Mutating a minibinder against an Aha1-like domain

The target was Activator of Hsp90 ATPase homologue 1/2-like C-terminal domain-containing protein.

Target sequence: MATSTVTLTMARRFQTTEEKVFAAWTKPELMKKWLFSSEATNQKAVNQPVQGGSWEIIDRRGGTDYRAIGHYIEVSPPHKLVFTFEMPQFNSLEDRITVWISSVENSVEMAFIQEIVVPHEEGWTDEDVKRAGMEFTGQSEEGWDQMFQNLQQLVEQPAGNEME

Starting binder sequence: MTRAEELIRYLRGFLDGSAESEEERREGERFVRELEELFRKHERGEATPEEIREMKRKYREFRRKQRNRKNFMPTAYYIGQLLLSRMAR

Predicted starting complex, target first:
Amino acid sequence: MATSTVTLTMARRFQTTEEKVFAAWTKPELMKKWLFSSEATNQKAVNQPVQGGSWEIIDRRGGTDYRAIGHYIEVSPPHKLVFTFEMPQFNSLEDRITVWISSVENSVEMAFIQEIVVPHEEGWTDEDVKRAGMEFTGQSEEGWDQMFQNLQQLVEQPAGNEME
Amino acid sequence: MTRAEELIRYLRGFLDGSAESEEERREGERFVRELEELFRKHERGEATPEEIREMKRKYREFRRKQRNRKNFMPTAYYIGQLLLSRMAR
């Protein structure tokens, strides 16, 4: 099966610390609350955030498990993660994700880059490939936008107020 | 079971398990049935470009309605895109 790659780039700002954002990406008890699952639906969150280590999130809906997995290419606390992403029940296509975390005064900027592998169908023209790339990018951006809203709530929990 | 049928089963299961009301469950099932029907027409060479574009429009509207839910929905978005891309032209 032929494939192509398109790049999704997103940026977010959080009123928090680099360490809290990095922990939300790397500590299983935090990951389960926002990354490919929610606290109510998570069945597994394991993470070995070191070069060559693996990660796995299992989200369960209606008795069916939905797995997201990958491994780390680079882990530079608290500033950078490079890891792979796939959902093996759906295909064997592996995306590469890069997360940069940096401080600006008392806030944090997070840059997110996903190299999306787009599968082609037989007989596609160049225009079909381009359209599919835009569609996969748009879908992925909307999905990450929802997850990043939950990440924001998690890392911006003000002192002494709200849990969840 | 074909690959598309397997993806449809995953999508149906996800939407059913994510519904917070019977109305949401029925809406999700209606969406899946329409997608399933269109995919079968496409496999027979009977789906028109207009029907495929309309289903893609419905899919984007379906995602928009889910945007502010706290219940995680992005896996359904990915499955839907995989299915619709099999009909892309």

All structures were computed rather than measured, as was every verdict on whether a change strengthened, weakened or preserved binding.

The first trial put p.Arg67Leu and p.Ser85Asn into the binder, and the modelled interface deteriorated. Arg67 had only grazed the target, and leucine did little more. The binder's Ser85 had rested against target Phe136, whereas the larger asparagine lay against target Trp124 instead. Binder Lys56 also stopped packing against target Glu135. These shifts may have cost more than a few new contacts elsewhere returned, and the starting design remained the parent sequence.

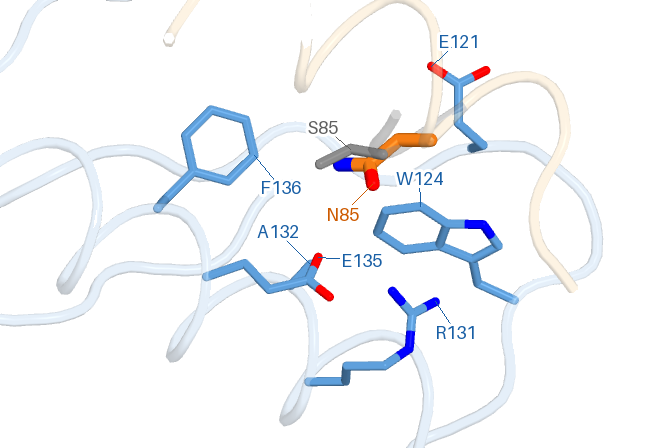
The p.Ser85Asn site near target Trp124 and Phe136, with the old side chain in gray, the new one in orange and target residues in blue. Here and below, any dashes link polar atoms that lie close in one sampled model; the discussion ignores those that don't recur across predictions.

Trial 2 paired p.Arg67Pro with p.Lys70Thr and came out behind in the prediction. In the binder's loop, Lys70 had made no lasting contact, and threonine gained a backbone hydrogen bond to target Arg61. Proline hardly reached the target. It lacks the backbone NH that a helix relies on, so it may have disturbed the binder's third helix, although leucine had been part of a setback here too. Neither mutation was kept.

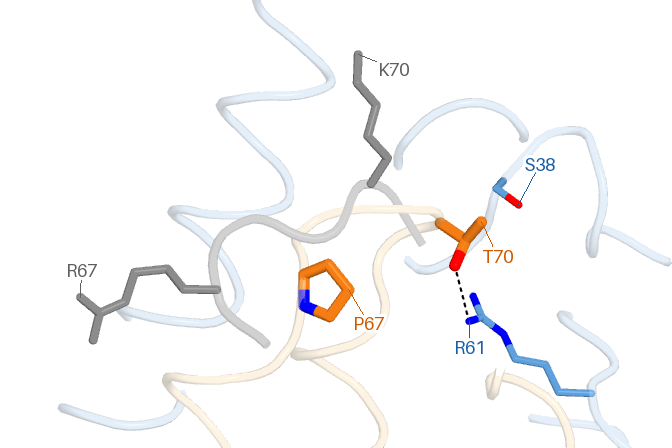
The p.Lys70Thr and p.Arg67Pro mutations with target Ser38 and Arg61, the old binder laid onto the new pose.

With p.Tyr59His and p.Phe72Pro in trial 3, predicted binding was stronger. Binder position 59 merely gave up a faint contact with target Gln139. In the loop, Phe72 had only brushed the surface, but proline settled against target Ser37 and Met147, and its backbone hydrogen-bonded to target Arg61. The backbone of binder Lys70 also reached target Asn150. Proline restricts backbone motion and may have held the loop in a shape that fitted, though the mutations were not tested separately. This variant became the parent sequence.

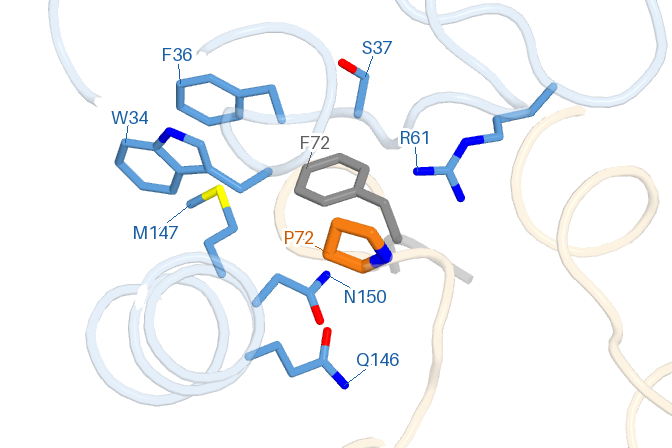
The p.Phe72Pro site among target Phe36, Ser37, Arg61 and Met147.

Trial 4 introduced p.Asn71Leu and p.Ile79Phe, and the modelled interface deteriorated sharply. Binder Asn71 had hydrogen-bonded to target Ser38 and leaned on Thr41. Leucine lost that bond and lay against target Thr41 and Arg61, while binder Pro72 came away from Ser37. At binder position 79, phenylalanine kept isoleucine's contact with target Phe90 and added Tyr66. The bulkier ring may have crowded this patch, but the contacts did not clearly explain so large a drop. The parent sequence stood.

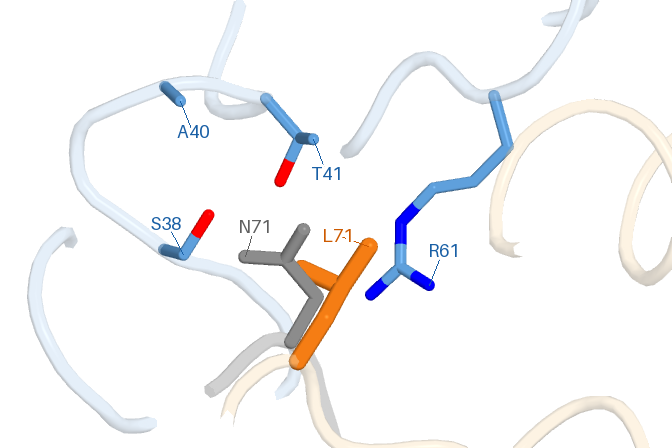
The p.Asn71Leu site beside target Ser38, Thr41 and Arg61.

The mutations of trial 5, p.Phe14Tyr and p.Leu82Lys, left predicted binding much weaker. Phe14, in the binder's first helix, had lain against target Arg61 and Tyr66. Tyrosine did the same and added a hydrogen bond to Arg61. In the fourth helix, Leu82 had packed against target Phe136, which lysine scarcely reached. Putting a charge beside the target's Phe90 and Phe136 rings was a plausible cause, since a charged group pays heavily for losing its water. Both mutations were dropped.

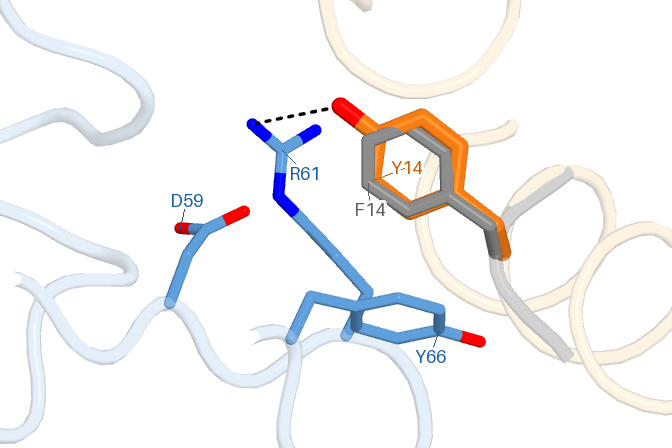
The p.Phe14Tyr site with target Asp59, Arg61 and Tyr66.

Trial 6 combined p.Asn71Lys with p.Pro74Tyr and came out ahead in the prediction. Lysine kept the contact with target Thr41 and gave up the hydrogen bond to Ser38, so that bond was evidently dispensable. Pro74, at the start of the binder's fourth helix, had touched target Phe36, Gly143 and Met147. Tyrosine kept these and extended to Phe85, Met87, Ser140 and Trp144, a largely hydrophobic pocket suited to an aromatic ring. Binder Pro72 and Met73 gained packing as well, so the benefit could not be assigned to one side chain. The pair was carried forward in the new parent sequence.

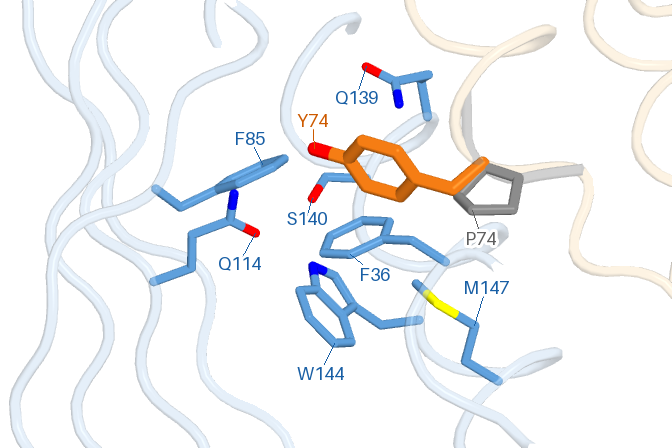
The p.Pro74Tyr site amid target Phe36, Phe85, Ser140, Trp144 and Met147.

In trial 7, p.Tyr10His accompanied p.Phe14Tyr, and predicted binding was weaker. Binder Tyr10 had spread across target Thr64, Tyr66, Gln89 and Phe90, but histidine packed only against Phe90. Tyr14 again hydrogen-bonded to target Arg61, this time losing the backbone bond to Tyr66. Both mutations made this face of the helix more polar, which may have suited the target's aromatic rings poorly. The variant was set aside.

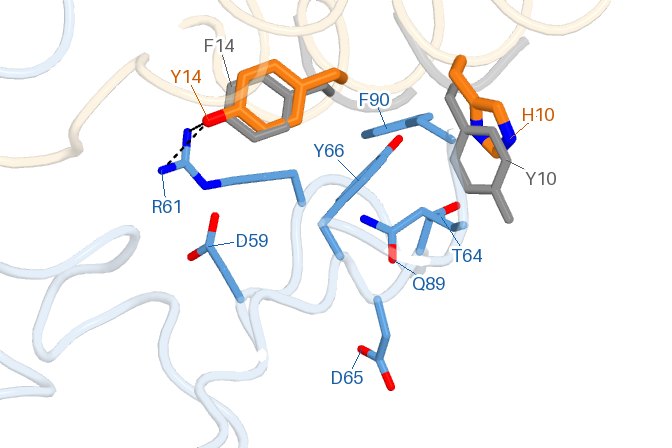
The p.Tyr10His and p.Phe14Tyr sites facing target Arg61, Thr64, Tyr66, Gln89 and Phe90.

Trial 8 brought p.Arg64Tyr and p.Tyr78Thr, and the prediction was essentially unchanged. Binder position 64 was peripheral with either residue. Binder Tyr78, however, had packed against target Phe90, Phe136 and Gln139 and hydrogen-bonded to Asn91, and threonine offered only a hydrogen bond to Gln139. New bonds from binder Tyr74 to target Gln114 and Ser140 may have compensated. With no gain, the parent sequence was retained.

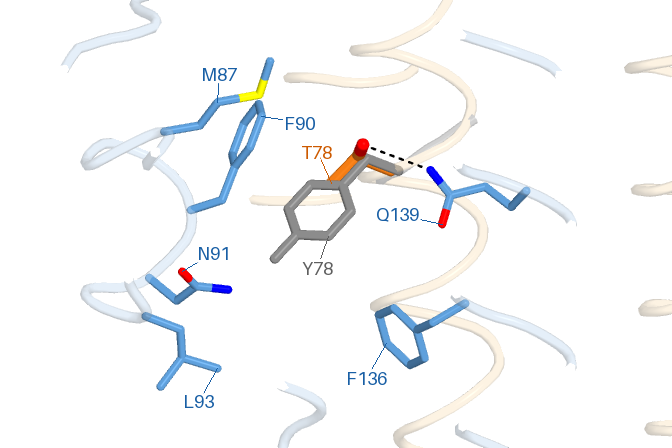
The p.Tyr78Thr site near target Phe90, Asn91, Phe136 and Gln139.

The modelled interface deteriorated when trial 9 made p.Phe14Leu and p.Thr75Gly. Leucine kept the same target partners as phenylalanine, Arg61 and Tyr66. Binder Thr75 had nestled against target Tyr66, Met87 and Phe90, and glycine left only faint contact with the latter two. Having no side chain, glycine also tends to destabilize helices, so it may have loosened this region, though Leu14 could have contributed. Neither mutation went forward.

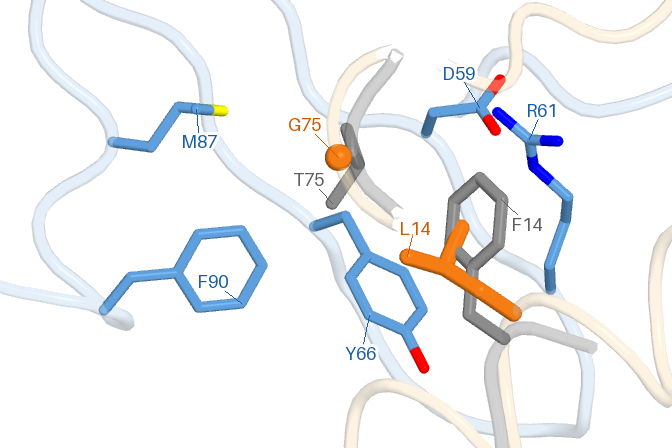
The p.Phe14Leu and p.Thr75Gly sites with target Arg61, Tyr66, Met87 and Phe90.

Trial 10 tried p.Phe14Leu with p.Leu7Val and finished far behind in the prediction. Valine still touched target Phe90, Leu14 still met target Arg61 and Tyr66, and the loss of a backbone bond from binder Arg69 to target Gln146 seemed small for such a fall. Shrinking two hydrophobic residues on one face of the first helix may have loosened the fit without changing their partners. The parent sequence was left as it was.

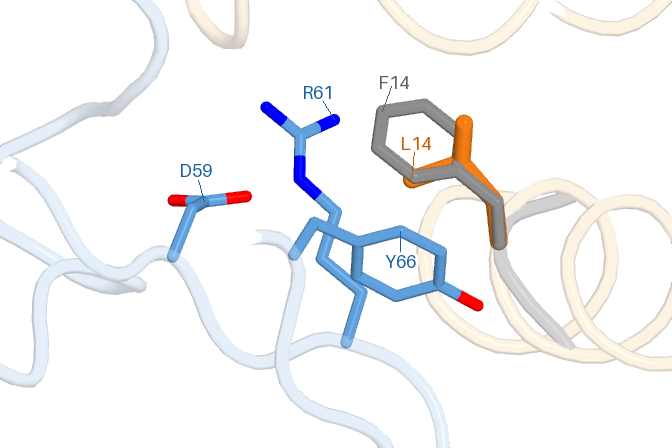
The p.Phe14Leu site next to target Asp59, Arg61 and Tyr66.

For p.Phe14Lys and p.Gly17Thr in trial 11, predicted binding was far weaker. The variant could not be placed reliably on the target, so its new contacts were unknown. Lysine would have put a positive charge where binder Phe14 had rested against the positive target Arg61. Threonine would have added bulk where binder Gly17 skimmed target Arg61 and Gly62. Either could have been responsible, and both were discarded.

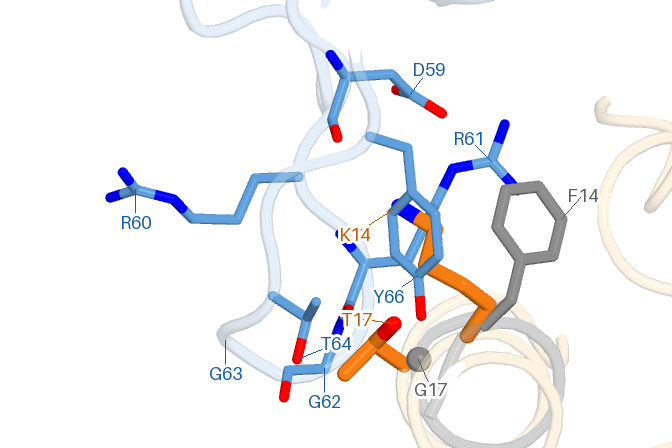
The p.Phe14Lys and p.Gly17Thr sites near target Arg61, Gly62 and Tyr66, with the variant laid onto the earlier design's pose.

Trial 12 made p.Met73Leu and p.Ala88Ser, and the modelled interface held steady. Leucine lost methionine's packing against target Gln146 but preserved the backbone hydrogen bond to it. Serine likewise preserved alanine's backbone bond to target Trp124. These binder loop positions seemed to work mainly through the main chain, which would explain their tolerance. The parent sequence stayed in place.

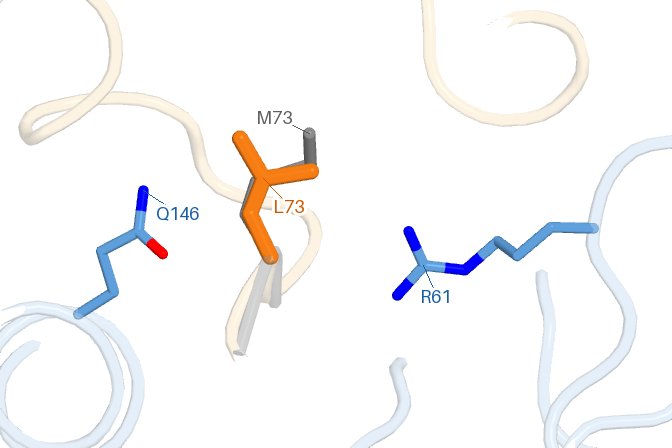
The p.Met73Leu site with target Arg61 and Gln146.

In trial 13, p.Phe14Met and p.Lys71Met came out about level in the prediction. Met14 reproduced phenylalanine's contacts with target Arg61 and Tyr66, perhaps because a long, flexible, nonpolar side chain could cover similar ground. Met71 kept lysine's contact with target Thr41, added packing against Arg61 and made a backbone bond to Gln146. A gain at one site could have hidden a loss at the other. The pair was not adopted.

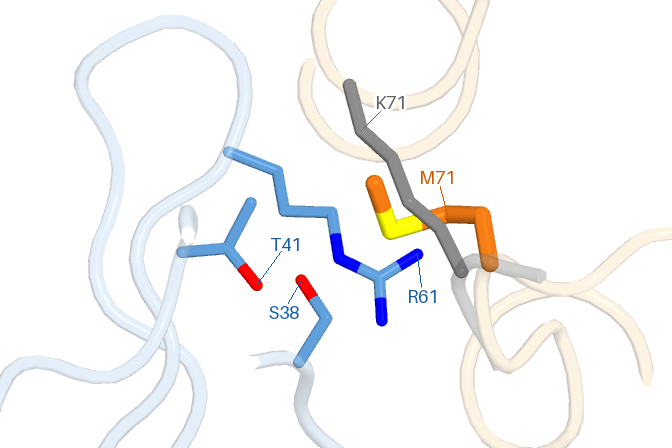
The p.Lys71Met site alongside target Ser38, Thr41 and Arg61.

Trial 14 tested p.Thr75Ser and p.Arg86Asp, with little change in predicted binding. Without threonine's methyl group, serine lost target Tyr66 and Met87, but unlike glycine it still packed against Phe90. Binder Arg86 had lain against target Glu121, and aspartate placed a like charge nearby. Any repulsion appeared mild, possibly because water screened it. The parent sequence was again retained.

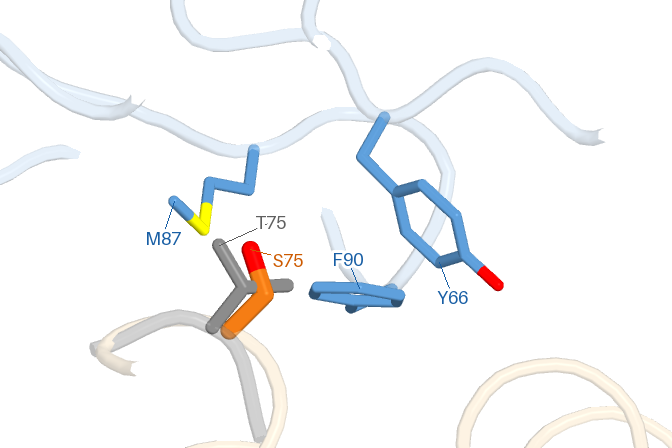
The p.Thr75Ser site facing target Tyr66, Met87 and Phe90.

After p.Tyr10Leu and p.Tyr74Ala in trial 15, the modelled interface was about as good as before. Leucine lost target Thr64 and Gln89 but, unlike histidine, still packed against both Tyr66 and Phe90. Alanine touched only target Phe36 and Gly143, leaving the rest of the tyrosine's pocket. The contacts did not explain why this cost so little. It cautioned against crediting the earlier gain to pocket filling alone, since removing Pro74 or introducing Lys71 might also have mattered. These mutations were not kept.

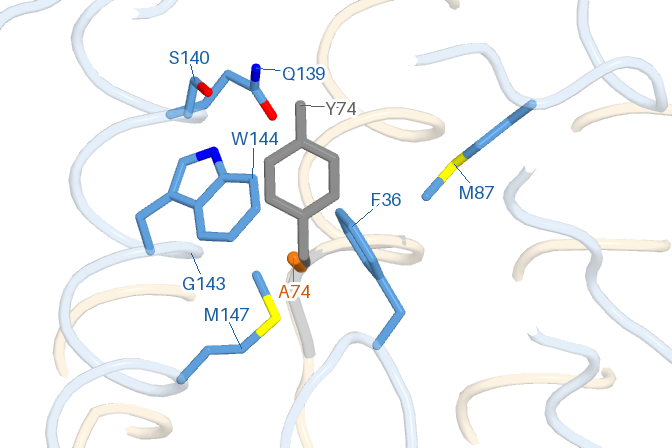
The p.Tyr74Ala site among target Phe36, Met87, Gly143, Trp144 and Met147.

The best design overall was the one from trial 6, carrying p.Tyr59His, p.Asn71Lys, p.Phe72Pro and p.Pro74Tyr. It came out far ahead of the starting design in the prediction, with a confidently modelled interface.

Final binder sequence: MTRAEELIRYLRGFLDGSAESEEERREGERFVRELEELFRKHERGEATPEEIREMKRKHREFRRKQRNRKKPMYTAYYIGQLLLSRMAR

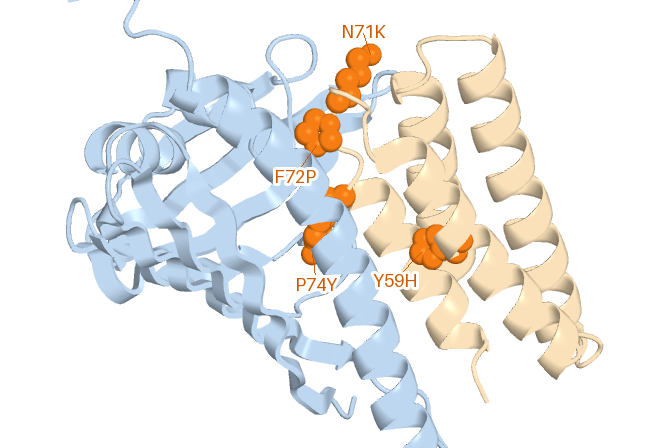
The whole final complex, with the target in pale blue, the binder in pale orange and the side chains that differ from the start as orange spheres.

Taken together, the predictions favored hydrophobic cover for the target's Tyr66, Phe90 and Phe136, supplied by binder Leu7, Tyr10, Phe14, Ile79 and Leu82. Tyrosine or leucine served at binder position 10, phenylalanine or methionine at 14, and threonine or serine at 75. They also favored proline at 72, in a loop whose backbone bonded to target Arg61, Gln146 and Asn150, together with lysine at 71 and tyrosine at 74. That tyrosine occupied the pocket around target Phe36, Trp144 and Met147, though it proved replaceable, as did Tyr78. At the edges, binder Lys56 and Arg63 formed salt bridges with target Glu135 and Glu142, neither of which was tested by mutating the residue.

The predictions disfavored variants with lysine at binder position 14 or 82, tyrosine or leucine at 14, histidine at 10, valine at 7, threonine at 17, glycine at 75, leucine or proline at 67, or leucine at 71 with phenylalanine at 79. Every mutation arrived with a partner, so these were warnings about combinations rather than verdicts on single residues.